Spore coat protein Z from Bacillales, seen here as a sequence that may be only one domain, sets a binder an awkward chemical problem. The chosen site is mostly a greasy loop, with few side chains that can form hydrogen bonds but with backbone that can. Beside it run a strand edge and a small cluster of charges. A binder must cover the grease, satisfy the polar backbone and match the charges all at once. Structures and outcomes alike are computed here; nothing has been measured at the bench.

The target chain reads: MSLFDDNHGHKTQKCNKCDGCACDTLRNLDPGRRVTINIVGVALPLGPVTFACFDPETCCATFISQASTSGAVTVVDCRDIASISVTPL

The binder is a nanobody, numbered sequentially along the chain shown rather than by an antibody scheme. The starting design, and so the first parent, is: EVQLQASGGGLVQAGGSLRLSCAASRSISSMIAMGWYRQAPGKQRELVASIFQDGFTNYPDSVKGRFAISRDNAENTVYLQMNSLKPEDTAVYYCNTFDGRNNDFWGQGTQVTVSS

Here is the predicted structure of the unmutated complex.
Amino acid sequence: MSLFDDNHGHKTQKCNKCDGCACDTLRNLDPGRRVTINIVGVALPLGPVTFACFDPETCCATFISQASTSGAVTVVDCRDIASISVTPL
Amino acid sequence: EVQLQASGGGLVQAGGSLRLSCAASRSISSMIAMGWYRQAPGKQRELVASIFQDGFTNYPDSVKGRFAISRDNAENTVYLQMNSLKPEDTAVYYCNTFDGRNNDFWGQGTQVTVSS
Repeated sequence: MSLFDDNHGHKTQKCNKCDGCACDTLRNLDPGRRVTINIVGVALPLGPVTFACFDPETCCATFISQASTSGAVTVVDCRDIASISVTPL
Repeated sequence: EVQLQASGGGLVQAGGSLRLSCAASRSISSMIAMGWYRQAPGKQRELVASIFQDGFTNYPDSVKGRFAISRDNAENTVYLQMNSLKPEDTAVYYCNTFDGRNNDFWGQGTQVTVSS
């Protein structure tokens, strides 16, 4: 391998695989906010639930309801989210 | 791929109760949502209960307060407790799972008949 090929040895966000309004919204949403989401292919919404975290490497968004027992969460690919309603503070 | 087996249907008098079971061939703890649907003769299939991976449940107004969905991850089974049954609840009941990206699986239906 030539030293010339190593000049740019890391990639930044040149190709955003988690693209779309829901993914962008979750990327900027504070953990702990209450939301209601509609998932493509699921007839009734999920929520109100708590947004826990978003992983931009996998596009996985994690949600927890008050009904959750001991660490149970719902994980949804943000590209499968049709809409997000964020409950006002 | 998930194989689902629904059971527990039968004949019951109005005001009575039934519990349906839906056994899955693999772990249900990772499925985004599981649900129960029903279809009466001449009608469209309709969702009557859903349960999400985190335990959140949702119901249409027609059954809210009368039906309760639950799951047992250790038994890989989802249940539908149906109380205060009415003749209009008569239908074939189906369970399904939803695992994202149009990847849903359906079980065989079980007949519920509510006599007046």

Round 1 tests p.Phe52Leu + p.Asn58Lys, both in CDR2, and predicted affinity falls sharply, so the parent stays. In the parent, Phe52 covers the target's Val42, Pro45 and Leu46, while the Asn58 side chain rests on Leu44 and hydrogen-bonds to the backbone of Pro45. The variant gets no reliable modelled placement, so its own contacts can't be read. Leucine probably covers less of this greasy surface than the flat phenylalanine ring.

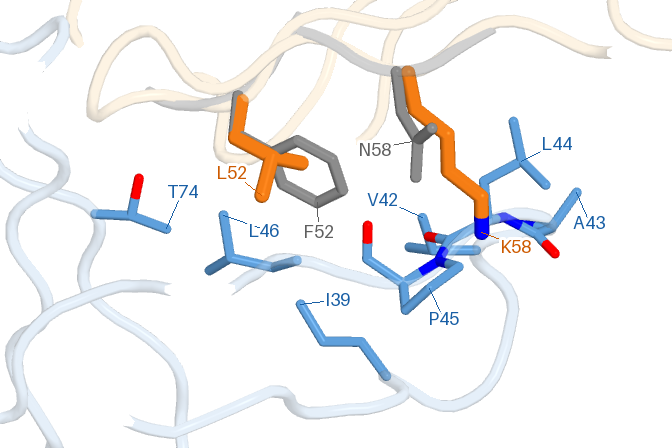
Close-up of p.Phe52Leu + p.Asn58Lys laid onto the parent's pose, old side chains gray, new ones orange and target residues blue, including Val42, Leu44, Pro45 and Leu46. Throughout, dashed lines are the polar contacts of just the one model drawn; a bond that most other predictions lack is treated as absent in the text.

Round 2 combines p.Phe52Val with p.Gly55Leu, also in CDR2. The pair is a much poorer predicted binder, and the parent is kept. Gly55 makes only light contact with the target's Ser65 and Ala67, and Phe52 has the same role as before. The model again can't place the variant with confidence. Valine is smaller still than leucine, which likely leaves the loop less covered; what Leu55 contributes is unknown.

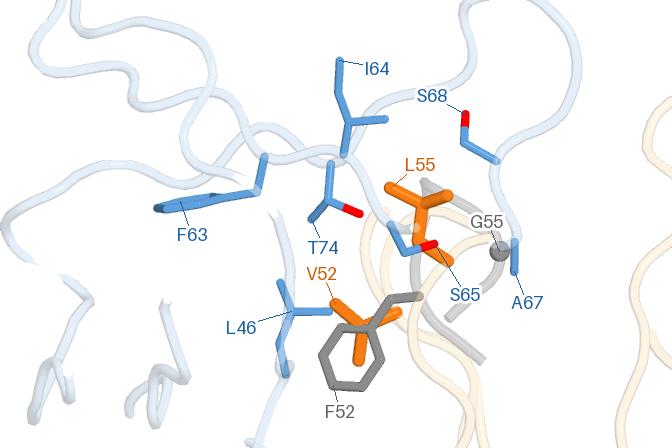
Close-up of p.Phe52Val + p.Gly55Leu laid onto the parent's pose, with the target's Leu46, Ser65, Ala67 and Thr74 among the residues drawn.

Round 3 moves to CDR1 with p.Ile32Tyr, joined by p.Asn58Ser in CDR2. The combination is predicted to be strongly deleterious and is dropped. Ile32 lightly touches the target's strand residues Ile39, Thr74, Val75 and Val76, and Asn58 holds Leu44 and the Pro45 backbone. No trustworthy pose shows what replaces these contacts. One possible reason is that serine is too short to do the work of asparagine.

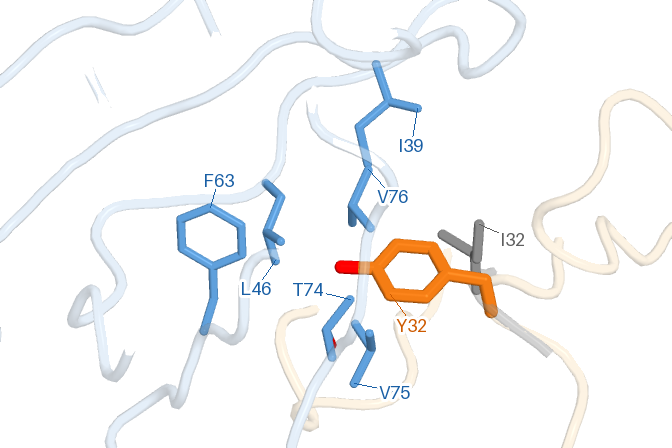
Close-up of p.Ile32Tyr laid onto the parent's pose, near the target's Ile39, Thr74, Val75 and Val76.

Round 4 pairs p.Gln53Leu with p.Phe56Tyr in CDR2, and the modelled interaction gets much weaker. The parent remains. Gln53 lies against the target's Val73 and Thr74, its backbone hydrogen-bonds to Thr74, and its side chain hydrogen-bonds to the backbone of Val75. Phe56 covers Leu46, Gly47, Val49 and Ser65. The new contacts are unresolved, but leucine cannot make the side-chain hydrogen bond that glutamine does, a likely cost.

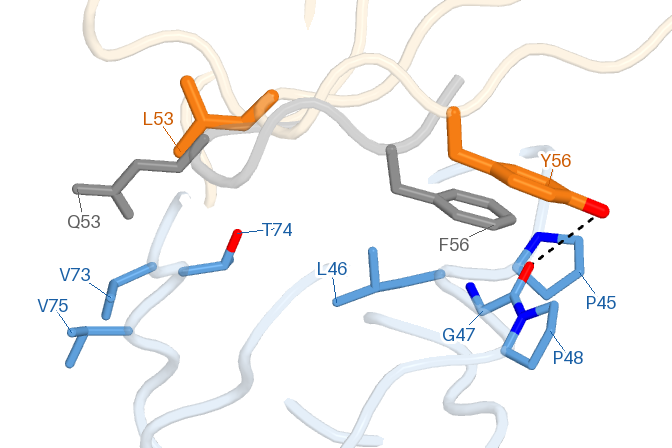
Close-up of p.Gln53Leu + p.Phe56Tyr, with the target's Leu46, Gly47, Val73, Thr74 and Val75 among the residues drawn.

Round 5 tries p.Phe56Tyr again, now with p.Asp99Leu in CDR3. Predicted affinity rises by a large margin, and this variant becomes the new parent. Tyr56 still covers the target's Leu46, Gly47 and Ser65, gives up Val49, and adds a side-chain hydrogen bond to the backbone of Gly47. Residue 99 has no steady target contact before or after. Elsewhere, Phe98 now reaches Ile39, and Asp54 reaches Ser68 and Ala72. The new hydrogen bond may help, but the two mutations are not separated.

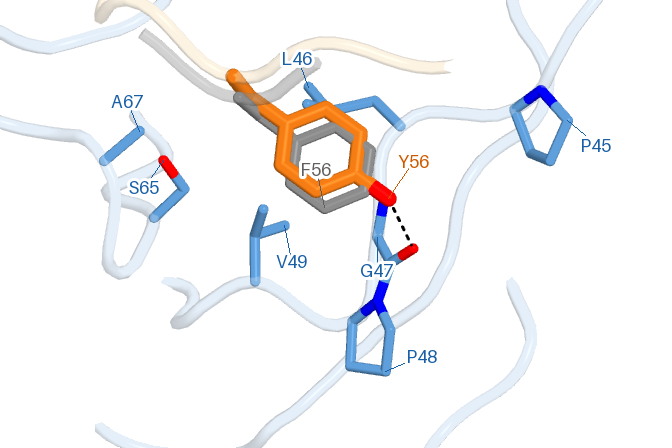
Close-up of p.Phe56Tyr, with the target's Leu46, Gly47, Val49 and Ser65 among the residues drawn.

Round 6 makes p.Asn58Trp + p.Arg101Glu, and the result is a far poorer predicted binder; the parent holds. In the parent, Arg101 in CDR3 forms salt bridges with the target's Asp77 and Asp80, though it also sits near the like-charged Arg79. Asn58 keeps its place on Leu44 and the Pro45 backbone. The variant has no dependable pose. Glutamate puts a negative charge where the target already has two, so repulsion is a reasonable suspicion.

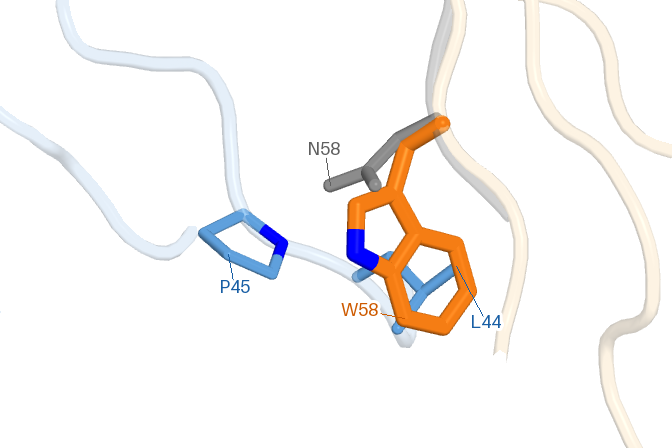
Close-up of p.Asn58Trp laid onto the parent's pose, beside the target's Leu44 and Pro45.

Round 7 joins p.Phe52Leu to p.Arg101Tyr. Predicted affinity drops steeply, and the parent is retained. Phe52 now covers the target's Ile39, Val42 and Leu46, while Arg101 still bridges Asp77 and Asp80. Neither replacement is placed reliably. Tyrosine carries no positive charge to pair with those aspartates, which probably hurts, although Leu52 could share the blame.

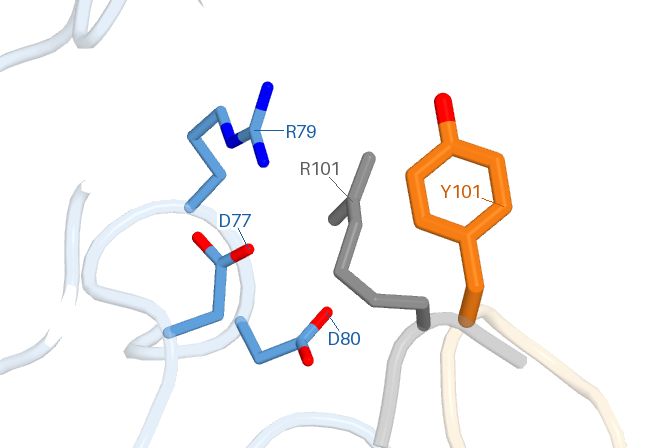
Close-up of p.Arg101Tyr, near the target's Asp77, Arg79 and Asp80.

Round 8 enlarges one aromatic and adds a hydroxyl to another: p.Tyr56Trp + p.Phe98Tyr. The modelled interaction weakens greatly, and the parent stands. This time the contacts are visible. Trp56 keeps the target's Leu46, Gly47 and Ser65 and gains Pro48, but loses the hydrogen bond to the Gly47 backbone. Tyr98 stays on Ile39 and Val42, loses Asp80, and hydrogen-bonds to the backbone of Val40. With contacts both won and lost, the model offers no clear reason for so large a fall.

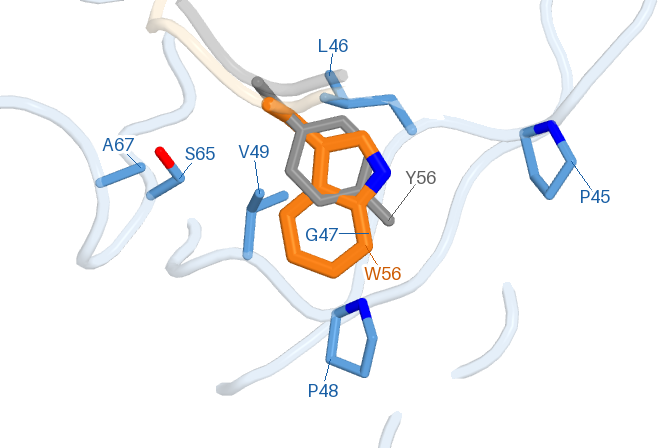
Close-up of p.Tyr56Trp, with the target's Leu46, Gly47, Pro48 and Ser65 among the residues drawn.

Round 9 introduces p.Ile32Val in CDR1 and p.Ser50Pro in CDR2. The pair is predicted to be beneficial and is carried forward as the new parent. Val32 makes the same light contacts with the target's strand as Ile32 did. Ser50 only grazes Leu44, whereas Pro50 sits firmly against it; Ala33 loses Val42. Nonpolar proline probably suits a leucine better than polar serine does, but neither mutation is tested alone.

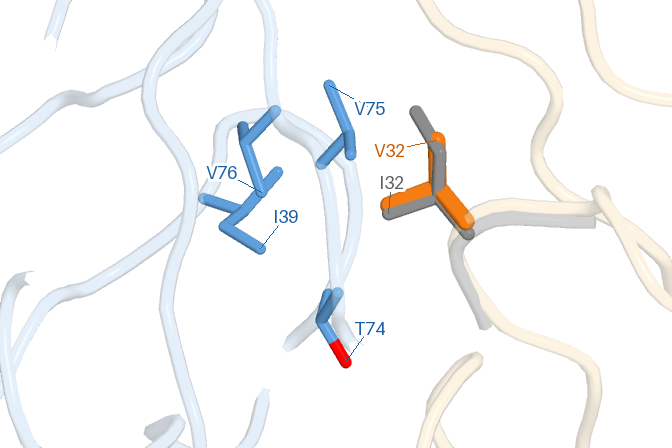
Close-up of p.Ile32Val, near the target's Ile39, Thr74, Val75 and Val76.

Round 10 replaces an aromatic and a glycine with p.Tyr56Asn + p.Gly100Arg. It is predicted to be severely deleterious, leaving the parent in place. Tyr56 covers the target's Leu46, Gly47 and Ser65 and bonds to the Gly47 backbone; Gly100 in CDR3 lightly touches Asp80. The variant's contacts are unresolved. Asparagine is small and polar, so it likely covers Leu46 poorly.

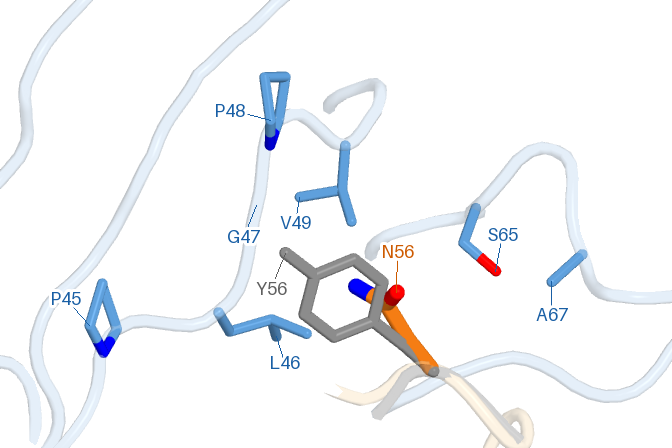
Close-up of p.Tyr56Asn, with the target's Leu46, Gly47 and Ser65 among the residues drawn.

Round 11 reverts two positions at once, p.Val32Ile + p.Tyr56Phe, and predicted affinity decreases markedly. The parent is unchanged. Phe56 still covers the target's Leu46, Gly47 and Ser65 but has no hydroxyl to bond to the Gly47 backbone. Ile32 no longer touches Ile39. Farther off, Asn58 loses its hydrogen bond to the Pro45 backbone and Arg101 its salt bridge with Asp80. These lost polar links may explain the fall, but not which mutation causes it.

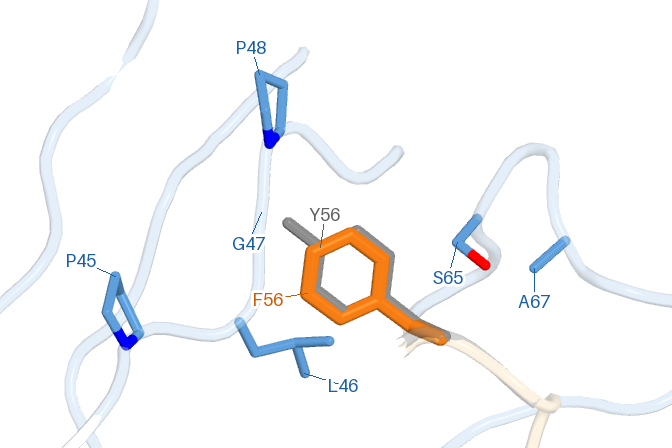
Close-up of p.Tyr56Phe, with the target's Leu46, Gly47, Pro48 and Ser65 among the residues drawn.

Round 12 tests p.Tyr56Trp + p.Gly100Val, which proves a far poorer predicted binder than the parent, so the parent continues. The starting contacts are those of round 10: Tyr56 on the target's loop and Gly100 lightly beside Asp80. With no confident placement of Trp56 or Val100, the cause stays open. Extra bulk at both positions is one candidate.

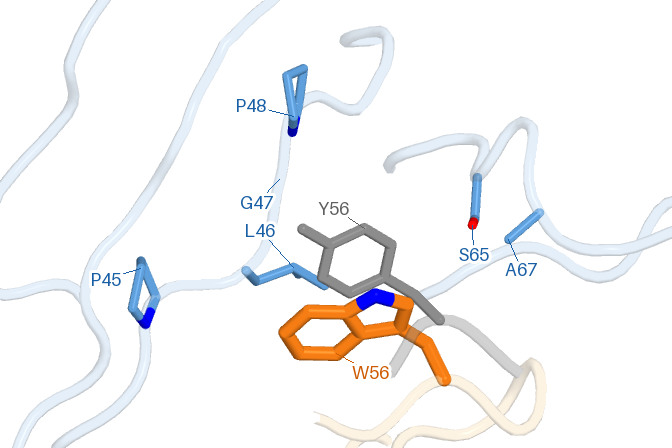
Close-up of p.Tyr56Trp, with the target's Leu46, Gly47, Pro48 and Ser65 among the residues drawn.

Round 13 alters two neighbouring aromatics, p.Phe52Leu + p.Phe98Tyr. The modelled interaction becomes much weaker, and the parent is kept. Leu52 retains the target's Leu46 and Thr74 but gives up Ile39 and Val42. Tyr98 keeps Ile39, loses Val42 and gains a hydrogen bond to Asp80, while Gln53 loses Val73. The shrinking greasy contact probably outweighs the added polar one.

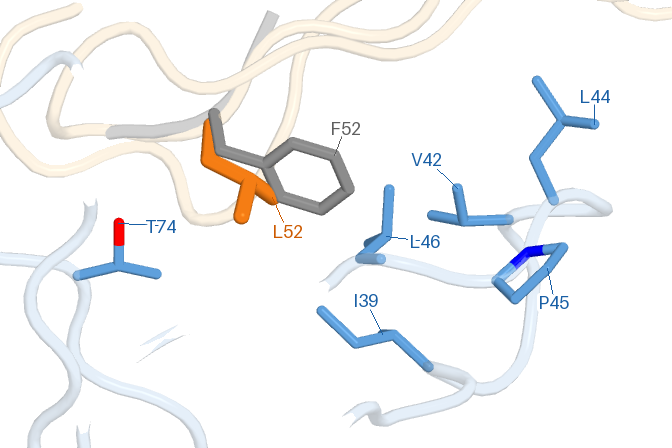
Close-up of p.Phe52Leu, with the target's Ile39, Val42, Leu46 and Thr74 among the residues drawn.

Round 14 changes adjacent CDR2 residues, p.Gln53His + p.Asp54Arg, and predicted affinity plummets. The parent persists. The Asp54 side chain hydrogen-bonds to the target's Ser65 and Thr74 and to the Ser65 backbone, and also touches Ser68, Ala72 and Val73. Gln53 still holds Val73, Thr74 and the Val75 backbone. The variant can't be placed reliably. Arginine is much longer than aspartate and opposite in charge, so it is unlikely to take over that bonding.

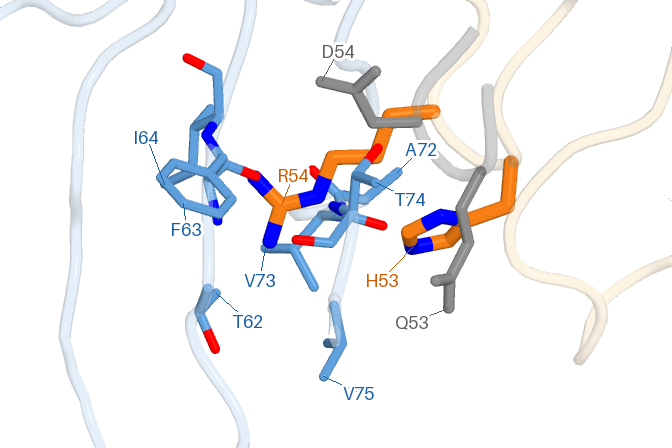
Close-up of p.Gln53His + p.Asp54Arg laid onto the parent's pose, with the target's Ala72, Val73, Thr74 and Val75 among the residues drawn.

Round 15 keeps p.Gln53His but pairs it with p.Phe98Met. This too is predicted to be highly deleterious, and the parent survives. Phe98 covers the target's Ile39 and Val42, and Gln53 has its usual strand contacts. The new ones are not resolved. Histidine differs from glutamine in shape and size, so it may not recover the bond to the Val75 backbone.

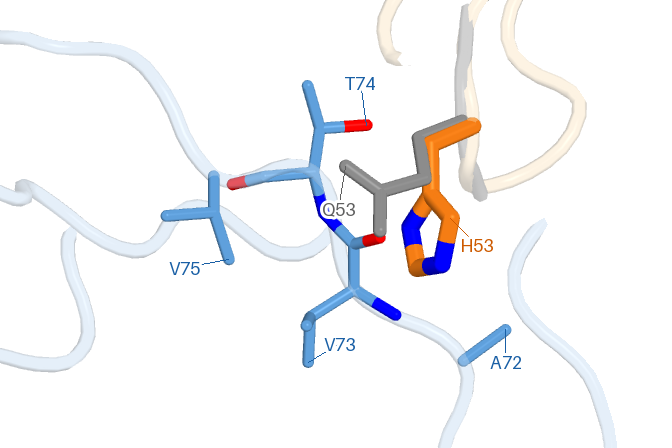
Close-up of p.Gln53His laid onto the parent's pose, near the target's Ala72, Val73, Thr74 and Val75.

Round 16 returns to p.Tyr56Phe, this time with p.Asn103Arg in CDR3. Predicted affinity increases, and the variant becomes the parent. Phe56 holds the target's Leu46, Gly47 and Ser65 without the Gly47 backbone bond, and Arg103, like Asn103, has no steady target contact. Leu47, in the framework, gains Val42. These contacts don't account convincingly for the gain.

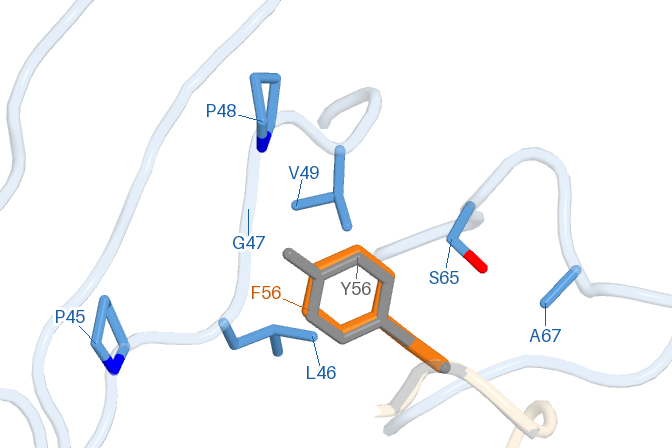
Close-up of p.Tyr56Phe, with the target's Leu46, Gly47, Val49 and Ser65 among the residues drawn.

The round 16 variant is the best design overall, and a far better predicted binder than the start. Position 56 is phenylalanine in both, so the net difference is p.Ile32Val + p.Ser50Pro + p.Asp99Leu + p.Asn103Arg: EVQLQASGGGLVQAGGSLRLSCAASRSISSMVAMGWYRQAPGKQRELVAPIFQDGFTNYPDSVKGRFAISRDNAENTVYLQMNSLKPEDTAVYYCNTFLGRNRDFWGQGTQVTVSS

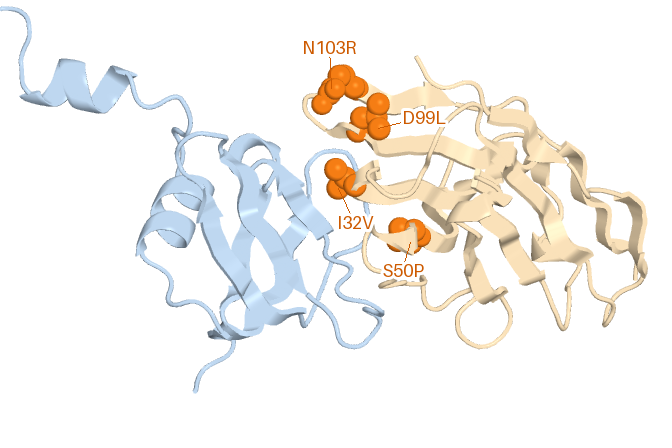
The whole final complex, target pale blue and binder pale orange, with the side chains that differ from the start as orange spheres.

What this target wants, as far as the predictions go, is a greasy, aromatic centre framed by precise polar contacts. They favor phenylalanine at 52 and 98, over the target's Ile39 and Val42, with Phe52 also reaching Leu46. Every round that replaces either one falls, though always alongside another mutation. Position 56 needs an aromatic that covers Leu46 and Gly47: phenylalanine and tyrosine both appear in improved designs, while tryptophan and asparagine appear only in failed pairs. Leu47 and Pro50 add nonpolar cover at Leu44.

Around that centre, the predictions favor keeping Gln53 for the Val75 backbone, Asp54 for Ser65 and Thr74, and Asn58 for the Pro45 backbone. Arg101 is best left positive, facing Asp77 and Asp80. Larger side chains at Gly55 and Gly100 are better avoided, though their partners may be at fault. Valine at 32 accompanies a gain, yet its own effect is unproven. Leu99 and Arg103 also arrive with gains but without steady target contacts, so they are worth testing alone before anyone treats them as rules.